Varying an antibody against a HicB family protein

The target was a HicB family protein from Stenomitos frigidus: MDLTIELEQEEDGRWLAEVVDLPGVLVYGQSREDAVVRVKALALRVLADRLEQGESVAEFDHVAFLAA

The starting antibody Fv, numbered sequentially along each chain, was: VH: EVQLLESGGGLVQPGGSLRLSCAVSGISVSDIQINWVRQAPGKGLEWIGIIFRSGETYYATWAKGRFTISRDNSKNTVYLQMNSLRAEDTAVYYCARPNPEALGWGSSDLWGQGTLVTVSS VL: DIQMTQSPSSVSASVGDRVTITCQSSPSISRHFVSWYQQKPGKAPKLLIYEASTLQSGVPSRFSGSGSGTDFTLTISSLQPEDFATYYCGGLRYSSLTLTFGGGTKVEIK

Folding the sequences together gives this model.
């Protein structure tokens, strides 16, 4: 499963990170690096929830985060 | 700074339709996500649905088919279109922004004042 | 959609009392997706706690949250006059992309 991260710097200097492949997976960070860490953490939390609810594990044989 | 203001509530007959507005100020509406939440008189909070930054929308099971969320970037406004209204839809309707400091979109830190919809013959 | 069962439905308490409100989810949810709100009559809800235990900025430290799995708790360590309000939990489940609120707990002065 390949997950694409999009990054944008807001007018107030905060960084916005979104995993565009997963609905609603978006965070703010005080730096680019912080936003990337936080969005990866949220995406993994979302995938863990989906697995615990019985979604197919074949999709999760690998997970990779890709820059947009 | 960032503020949400609901409008468009009022008295409507059963079977009627109404469109509520959530005017956003202090930020572009294309940069935020908006929940709609309602509260019947004397009752608890009930989530209706969300519009994500992408423009995608998701709804509570009971709201699908009757309620539609949309966005107009030129007016910096999110809408809730309500169709086939029933007496049980009588409520104060809020728009709310997911807390940007929280993981996920389930905790909203900014709310409008609400707009009352009354469905009565 | 998930179920969020909140208890008690009301509590009568005195200033200075410790108040505990519980919320049970069915099925279990990540503690990272649990929130607590305060609402006073005629006002919009105010976020108190997010991610089960993280205090929202500007919220007094007498409020705290805990729990994981299915059981979550909001605690007011020493009730103040301004704390008389209704409290709601909220739970987000990503597998269904749904948010659900608990039924609420009204805290009244004894």
């Amino acid at each position: 499963m390949d997950l694409t991260i999009e990054l944008e710097q807001e007018e107030d200097g905060r960084w916005l990170a979104e995993v565009v492949d997963l609905p609603g997976v978006l965070v703010y960070g005080q730096s680019r690096e912080d936003a990337v860490v936080r969005v990866k953490a949220l995406a993994l939390r979302v995938l863990a929830d989906r697995l615990e609810q019985g979604e197919s594990v074949a999709e999760f044989d690998h997970v990779a985060f890709l820059a947009a | 700074e960032v503020q949400l203001l609901e409008s468009g509530g009022g008295l409507v007959q059963p079977g009627g339709s109404l469109r509520l507005s959530c005017a956003v100020s202090g930020i572009s509406v294309s940069d935020i996500q908006i929940n709609w939440v309602r509260q019947a008189p004397g009752k608890g909070l009930e989530w209706i649905g969300i519009i994500f930054r992408s423009g995608e929308t998701y709804y509570a099971t009971w709201a699908k088919g009757r309620f539609t969320i949309s966005r107009d970037n030129s007016k910096n406004t999110v809408y809730l279109q309500m169709n086939s209204l029933r007496a049980e839809d009588t409520a104060v309707y809020y728009c709310a922004r997911p807390n940007p400091e929280a993981l996920g979109w389930g905790s909203s830190d900014l709310w409008g004042q609400g707009t009352l919809v009354t469905v009565s013959s | 959609d998930i179920q969020m069962t909140q208890s008690p439905s009301s509590v009568s308490a005195s200033v200075g009392d410790r108040v505990t409100i519980t919320c049970q989810s069915s099925p279990s949810i990540s503690r990272h997706f649990v929130s607590w709100y305060q609402q006073k009559p005629g006002k919009a809800p105010k976020l108190l706690i997010y991610e089960a235990s993280t205090l929202q900025s500007g919220v007094p430290s007498r409020f705290s949250g805990s729990g994981s799995g299915t059981d979550f708790t909001l605690t007011i360590s020493s009730l103040q006059p301004e704390d008389f309000a209704t409290y709601y939990c909220g739970g987000l489940r990503y597998s269904s992309l749904t948010l659900t609120f608990g039924g609420g707990t009204k805290v009244e002065i004894k």

All structures here were modeled, and every effect on binding is a prediction rather than a measurement.

The first variant paired heavy-chain I34V with light-chain Y94F. I34 had no lasting contact with the target, while Y94 lay against target G24, L42 and V46 and hydrogen-bonded to the G24 backbone. Predicted binding was essentially unchanged, so the starting antibody remained the working design. Without a hydroxyl, F94 lost the hydrogen bond, but its ring sat against target G24, V25 and V46, suggesting that the bond was dispensable.

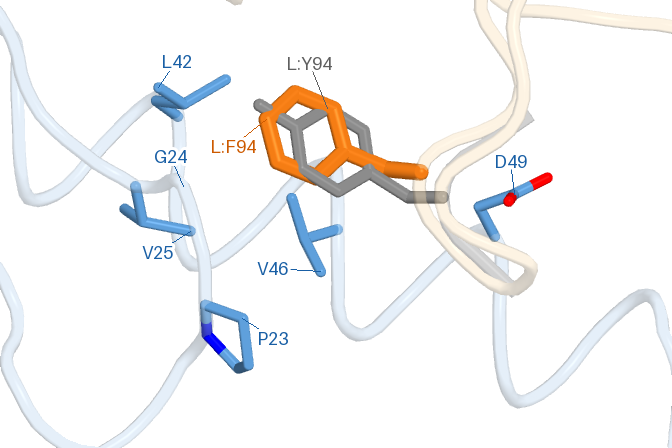
Light-chain Y94F near target G24, V25 and V46, with the old side chain in gray, the new one in orange and target residues in blue. Each close-up shows one of several predicted models, with close polar atoms joined by dashes; the text counts only contacts that most of the models share.

The next variant combined heavy-chain F52Y and G104D with light-chain Y94W. F52 rested on target P23 and G24, G104 grazed target L42, and Y94 met target G24, L42 and V46. This was a far poorer predicted binder and was dropped. It could not be placed reliably on the target, so there were no contacts to explain the result.

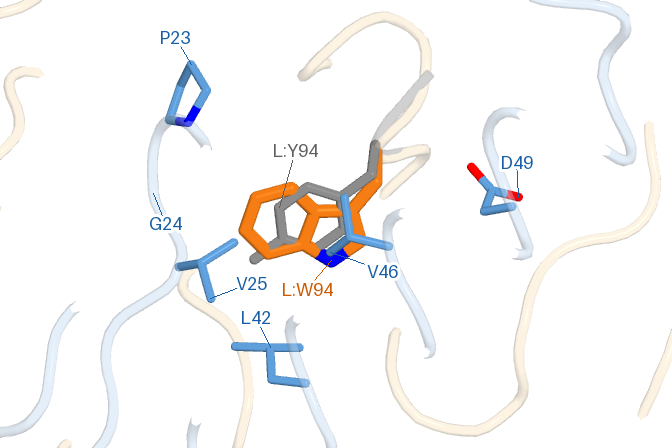
Light-chain Y94W, with target G24, L42 and V46.

Light-chain Y94F then returned alongside heavy-chain A102Y. Y94 still had its hydrogen bond to target G24, and A102 only brushed target R38. The pair was predicted to strengthen binding and entered the working design. F94 lay against target G24 and V46, while Y102 found no regular partner. Elsewhere, heavy-chain Q33 gained contact with target L26, and heavy-chain P100 with target L16 and L26. Since the earlier variant containing Y94F was neutral, A102Y may have contributed by settling its loop against the target, though it was never tested alone.

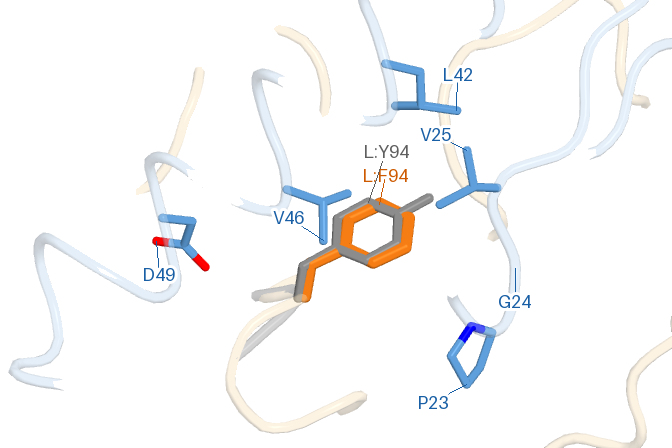
Light-chain Y94F beside target G24 and V46.

Heavy-chain P100S and E101V changed neighbors in that loop, CDR-H3. P100 lay across target strand residues L16, L26, V27 and Y28, with a hydrogen bond between its backbone and that of Y28. E101 formed a salt bridge with target R14 and a backbone hydrogen bond to target R38. The predicted effect was negative, and neither substitution was kept. S100 hydrogen-bonded to R14 but retained only Y28 from the old patch, and V101 merely skimmed Y28 and R38. Losing the nonpolar packing, the charge pair or both probably accounted for the decline.

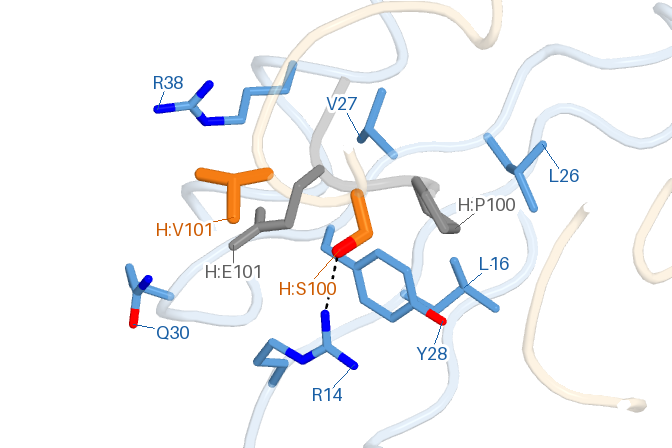
Heavy-chain P100S and E101V among target R14, L16, L26, Y28 and R38.

Another variant joined heavy-chain D31S to light-chain S30D. D31 sat near target E8, another negative charge, and S30 had no consistent target contact. These substitutions were expected to help, and both were carried forward. S31 made no regular contact, while D30 came just within reach of target R45. The likely reason was electrostatic, with one acid removed from beside a glutamate and another placed near an arginine, but their contributions could not be separated.

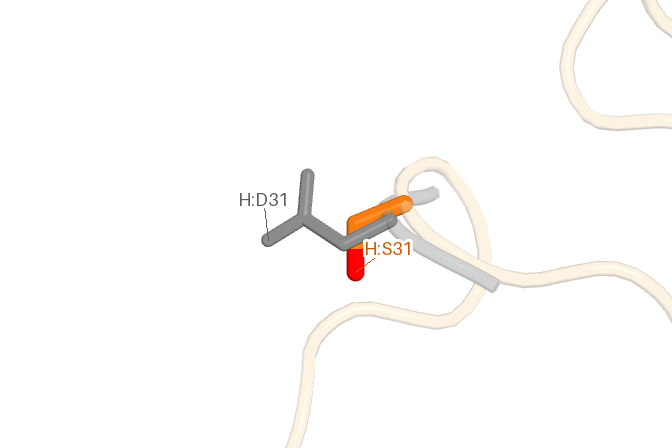
Heavy-chain D31S, with no target residue near enough to be drawn.

Heavy-chain L103Y was tried with the light-chain reversion D30S. L103 lightly touched target V27 and R38, as D30 did target R45. Binding was predicted to weaken, so the working design stood. Y103 made fuller contact with target V27, R38 and L42, whereas S30 no longer reached R45. The added packing may not have repaid the lost charge attraction, or the tyrosine may have carried a cost of its own.

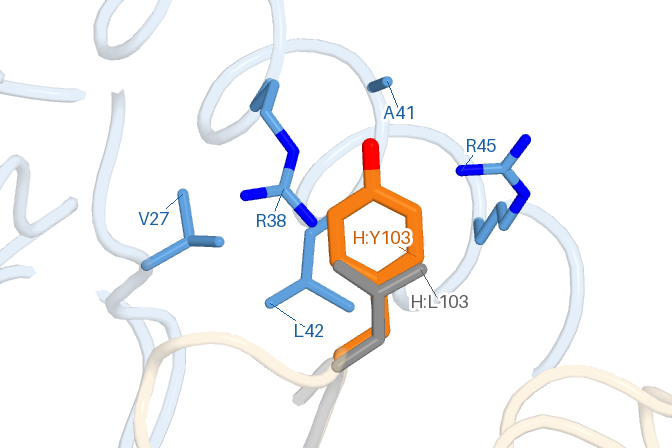
Heavy-chain L103Y near target V27, R38 and L42.

Next came heavy-chain F52L and P100D with light-chain S95R. F52 covered target P23 and G24, P100 lay on target L16, V27 and Y28, and S95 hydrogen-bonded to target D49 while touching target R50. The predicted effect was strongly negative, and the variant was set aside. Its position on the target was too uncertain to read contacts from. On chemistry alone, an acid on a nonpolar patch and an arginine beside R50 were both plausible liabilities.

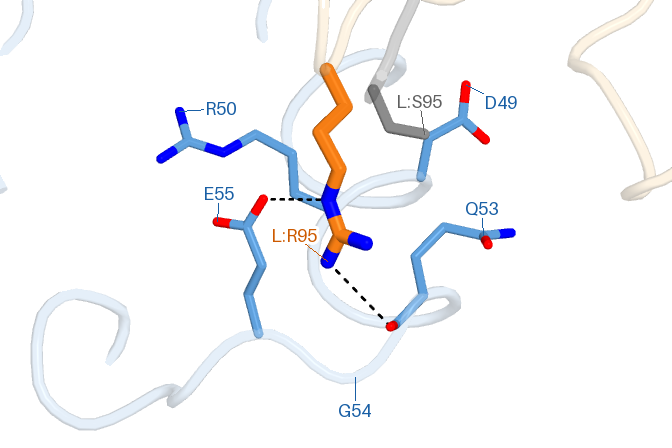
Light-chain S95R, with target D49, R50, Q53 and E55.

Heavy-chain F52L appeared again, now with heavy-chain E101R. Beforehand, F52 touched target P23 and G24, and E101 paired with target R14 and leaned on target Y28. The combination was expected to hurt binding considerably and was not adopted. L52 kept the same partners, but R101 held only a backbone hydrogen bond to target R38, and light-chain S95 lost its packing against target D49. Reversing the charge near R14 was the most apparent explanation, although leucine may also have been an inadequate stand-in for the ring.

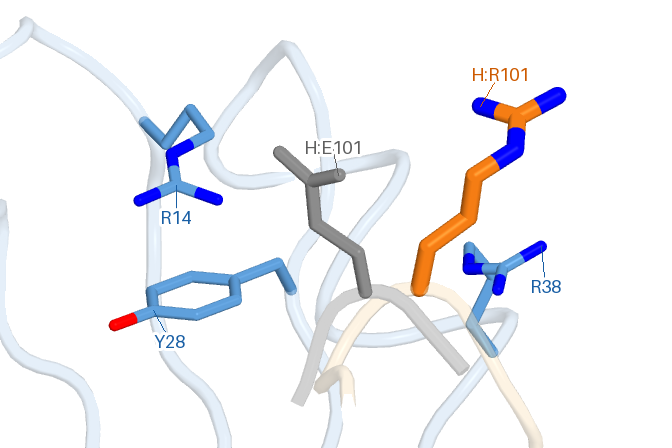
Heavy-chain E101R near target R14, Y28 and R38.

The following variant carried heavy-chain E101S and L103F plus light-chain F33L. E101 engaged target R14 and Y28, L103 grazed target V27 and R38, and F33 pressed against target L42. It was a much poorer predicted binder and was discarded. The antibody shifted on the target. Although F103 reached target L42 and R45, S101 had no salt bridge, L33 fell out of contact, and heavy-chain P100 lost its backbone bond to Y28. Giving up contacts on both chains together probably unseated the interface.

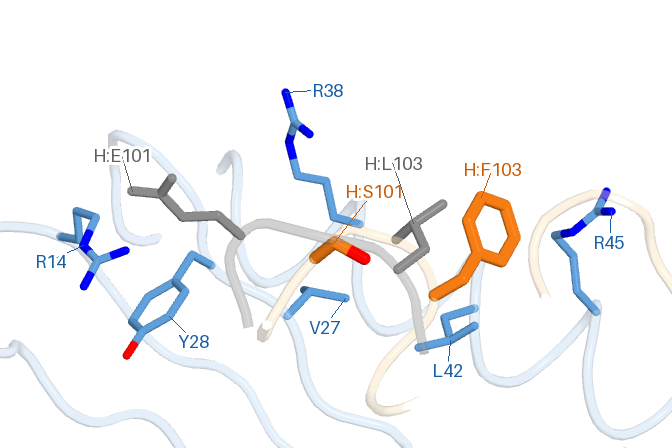
Heavy-chain E101S and L103F, with target R14, Y28, R38, L42 and R45.

Heavy-chain Y58I and E101D replaced a ring that rested on target P23 and shortened the acid that met target R14 and Y28. They were predicted to weaken binding and were left out. D101 preserved both the salt bridge and the Y28 contact. I58, however, no longer reached P23, light-chain L97 also lost P23, and light-chain F94 lost target G24. That pattern pointed toward a looser hold on this target loop, without ruling out a cost from the shorter acid.

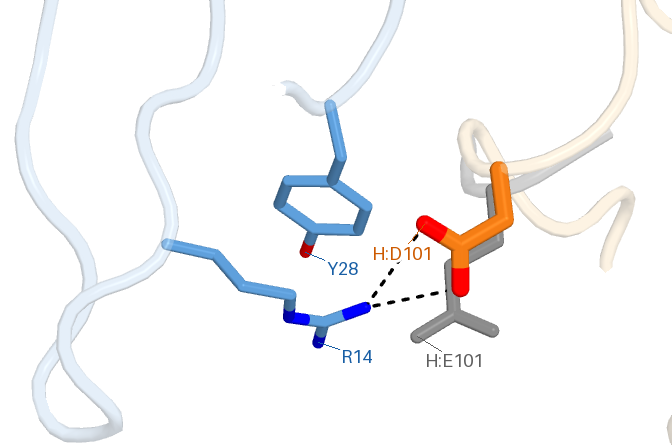
Heavy-chain E101D beside target R14 and Y28.

Heavy-chain R53M, Y58W and L103D were then made together. R53 formed salt bridges with target E8 and E18, Y58 sat on target P23, and L103 brushed target V27 and R38. Predicted binding weakened sharply, and the working design was unchanged. M53 lay against target L16 and L26 but could not pair with the acids. W58 scarcely reached P23, D103 had no stable partner, and heavy-chain P100 lost L16. The missing salt bridges were a likely cause, perhaps compounded by the other losses.

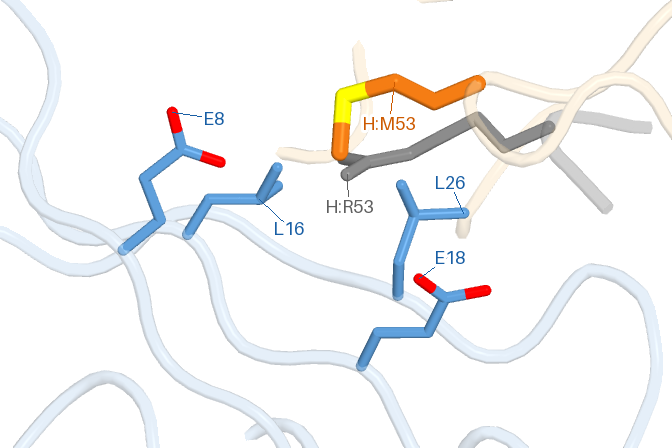
Heavy-chain R53M among target E8, L16, E18 and L26.

A variant confined to the light chain introduced T54N, S96P and L97M. Of the old residues, only L97 consistently touched the target, at P23. The predicted effect was positive, and all three substitutions joined the working design. M97 stayed on P23, while N54 and P96 made no lasting contacts. Around them, light-chain F33 gained target R45, light-chain R93 gained target D49, and hydrogen bonding to D49 passed from light-chain S95 to the backbone of neighboring F94, which left target G24. Proline restricts a backbone and may have reshaped CDR-L3, but no variant isolated its role.

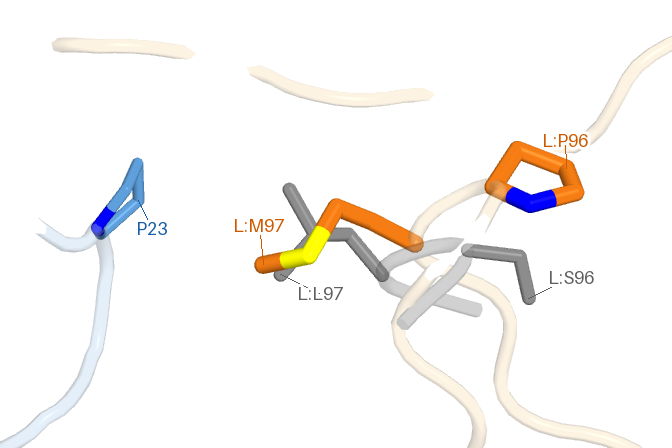
Light-chain L97M and S96P near target P23.

Heavy-chain N99Y was combined with light-chain F94L and S95H. N99 skimmed target Y28, F94 engaged target V46 and D49, and S95 touched target R50, Q53 and E55. The variant was predicted to weaken binding greatly and was not retained. Each new residue found target partners: Y99 met R14 and Y28, L94 met G24 and V46, and H95 stayed with R50, Q53 and E55. Yet the antibody moved, position 94 lost D49, and heavy-chain F52 and P100 lost target P23 and V27, respectively. The new contacts apparently came at the expense of the overall fit.

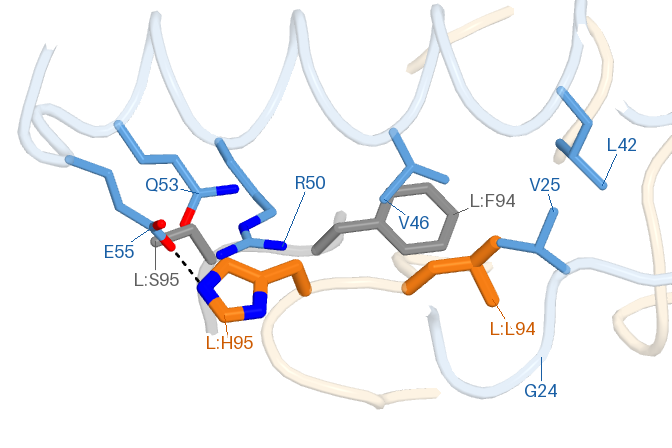
Light-chain S95H and F94L, with target G24, V46, R50, Q53 and E55.

Heavy-chain E101S was revisited with light-chain P27V. E101 had its salt bridge to target R14, along with contacts to target Y28 and R38, while P27 just reached target Q53. The pair was expected to hurt, and neither was kept. V27 touched Q53 as faintly as before. S101 retained the backbone bond to R38 but offered R14 only a hydrogen bond and left Y28, while heavy-chain P100 lost target L16 and V27. A small neutral residue seemed unable to replace the charge and reach of glutamate, though P27V may have contributed.

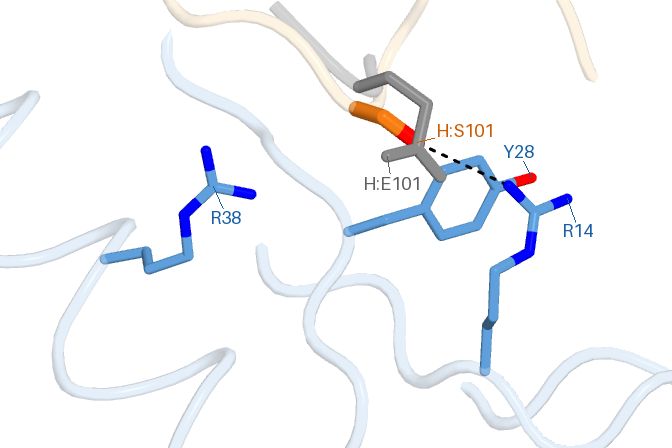
Heavy-chain E101S near target R14, Y28 and R38.

Heavy-chain Q33Y and F52W each enlarged a side chain. Q33 grazed target G24 and L26, and F52 lay on target P23 and G24. The result was a far poorer predicted binder, and the working design stayed in place. Y33 settled against L26 and W52 kept P23 and G24, but heavy-chain P100 lost target V27, and light-chain R93 and F94 lost their packing against target D49. The extra bulk may have propped other parts of the interface apart.

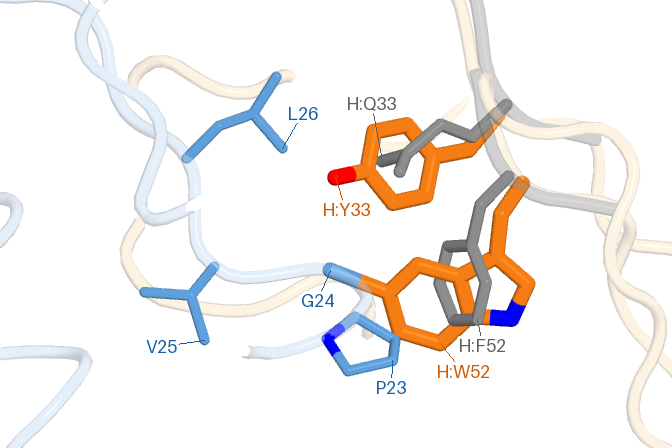
Heavy-chain F52W and Q33Y beside target P23, G24 and L26.

The best design overall carried heavy-chain D31S and A102Y with light-chain S30D, T54N, Y94F, S96P and L97M. It was a far better predicted binder than the starting antibody, and its interface was modeled with confidence: VH: EVQLLESGGGLVQPGGSLRLSCAVSGISVSSIQINWVRQAPGKGLEWIGIIFRSGETYYATWAKGRFTISRDNSKNTVYLQMNSLRAEDTAVYYCARPNPEYLGWGSSDLWGQGTLVTVSS VL: DIQMTQSPSSVSASVGDRVTITCQSSPSIDRHFVSWYQQKPGKAPKLLIYEASNLQSGVPSRFSGSGSGTDFTLTISSLQPEDFATYYCGGLRFSPMTLTFGGGTKVEIK

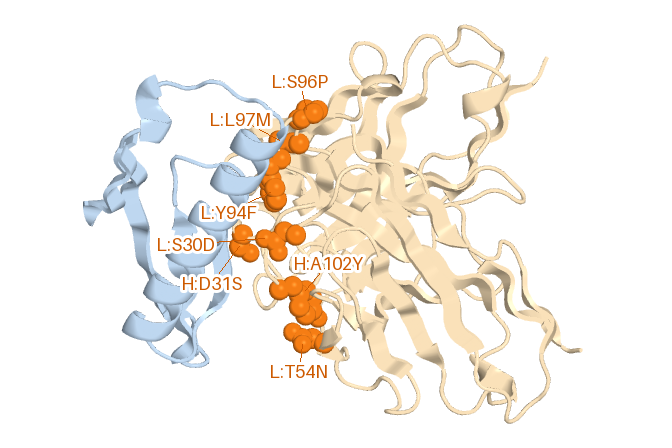
The final complex, with the target in pale blue, the antibody in pale orange and side chains that differ from the start as orange spheres.

Against this target, the predictions favored matched charges around closely fitted nonpolar contacts. In the final model, heavy-chain R53 paired with target E8, heavy-chain E101 with target R14, light-chain D30 with target R45, and light-chain R93 with target D49. A neutral residue appeared preferable at heavy-chain position 31, near target E8.

For packing, they favored proline at heavy-chain position 100, lying across target L16, L26, V27 and Y28. The target loop at P23 and G24 suited heavy-chain F52 and Y58, with a nonpolar residue at light-chain position 97. Along the target helix, heavy-chain L103 and light-chain F33 covered L42, light-chain H32 hydrogen-bonded to R45, and light-chain F94 met V46 and D49. Small, polar light-chain S95 fitted beside target R50, Q53 and E55. Loop residues without direct contacts, such as heavy-chain Y102 and light-chain P96, may have supported this arrangement.

The predictions disfavored variants that removed or reversed the paired charges, replaced heavy-chain F52, Y58 or P100, or enlarged light-chain S95. Because substitutions always came in groups, these preferences are inferences, but they suggest judging any new contact by how well the rest of the interface holds together around it.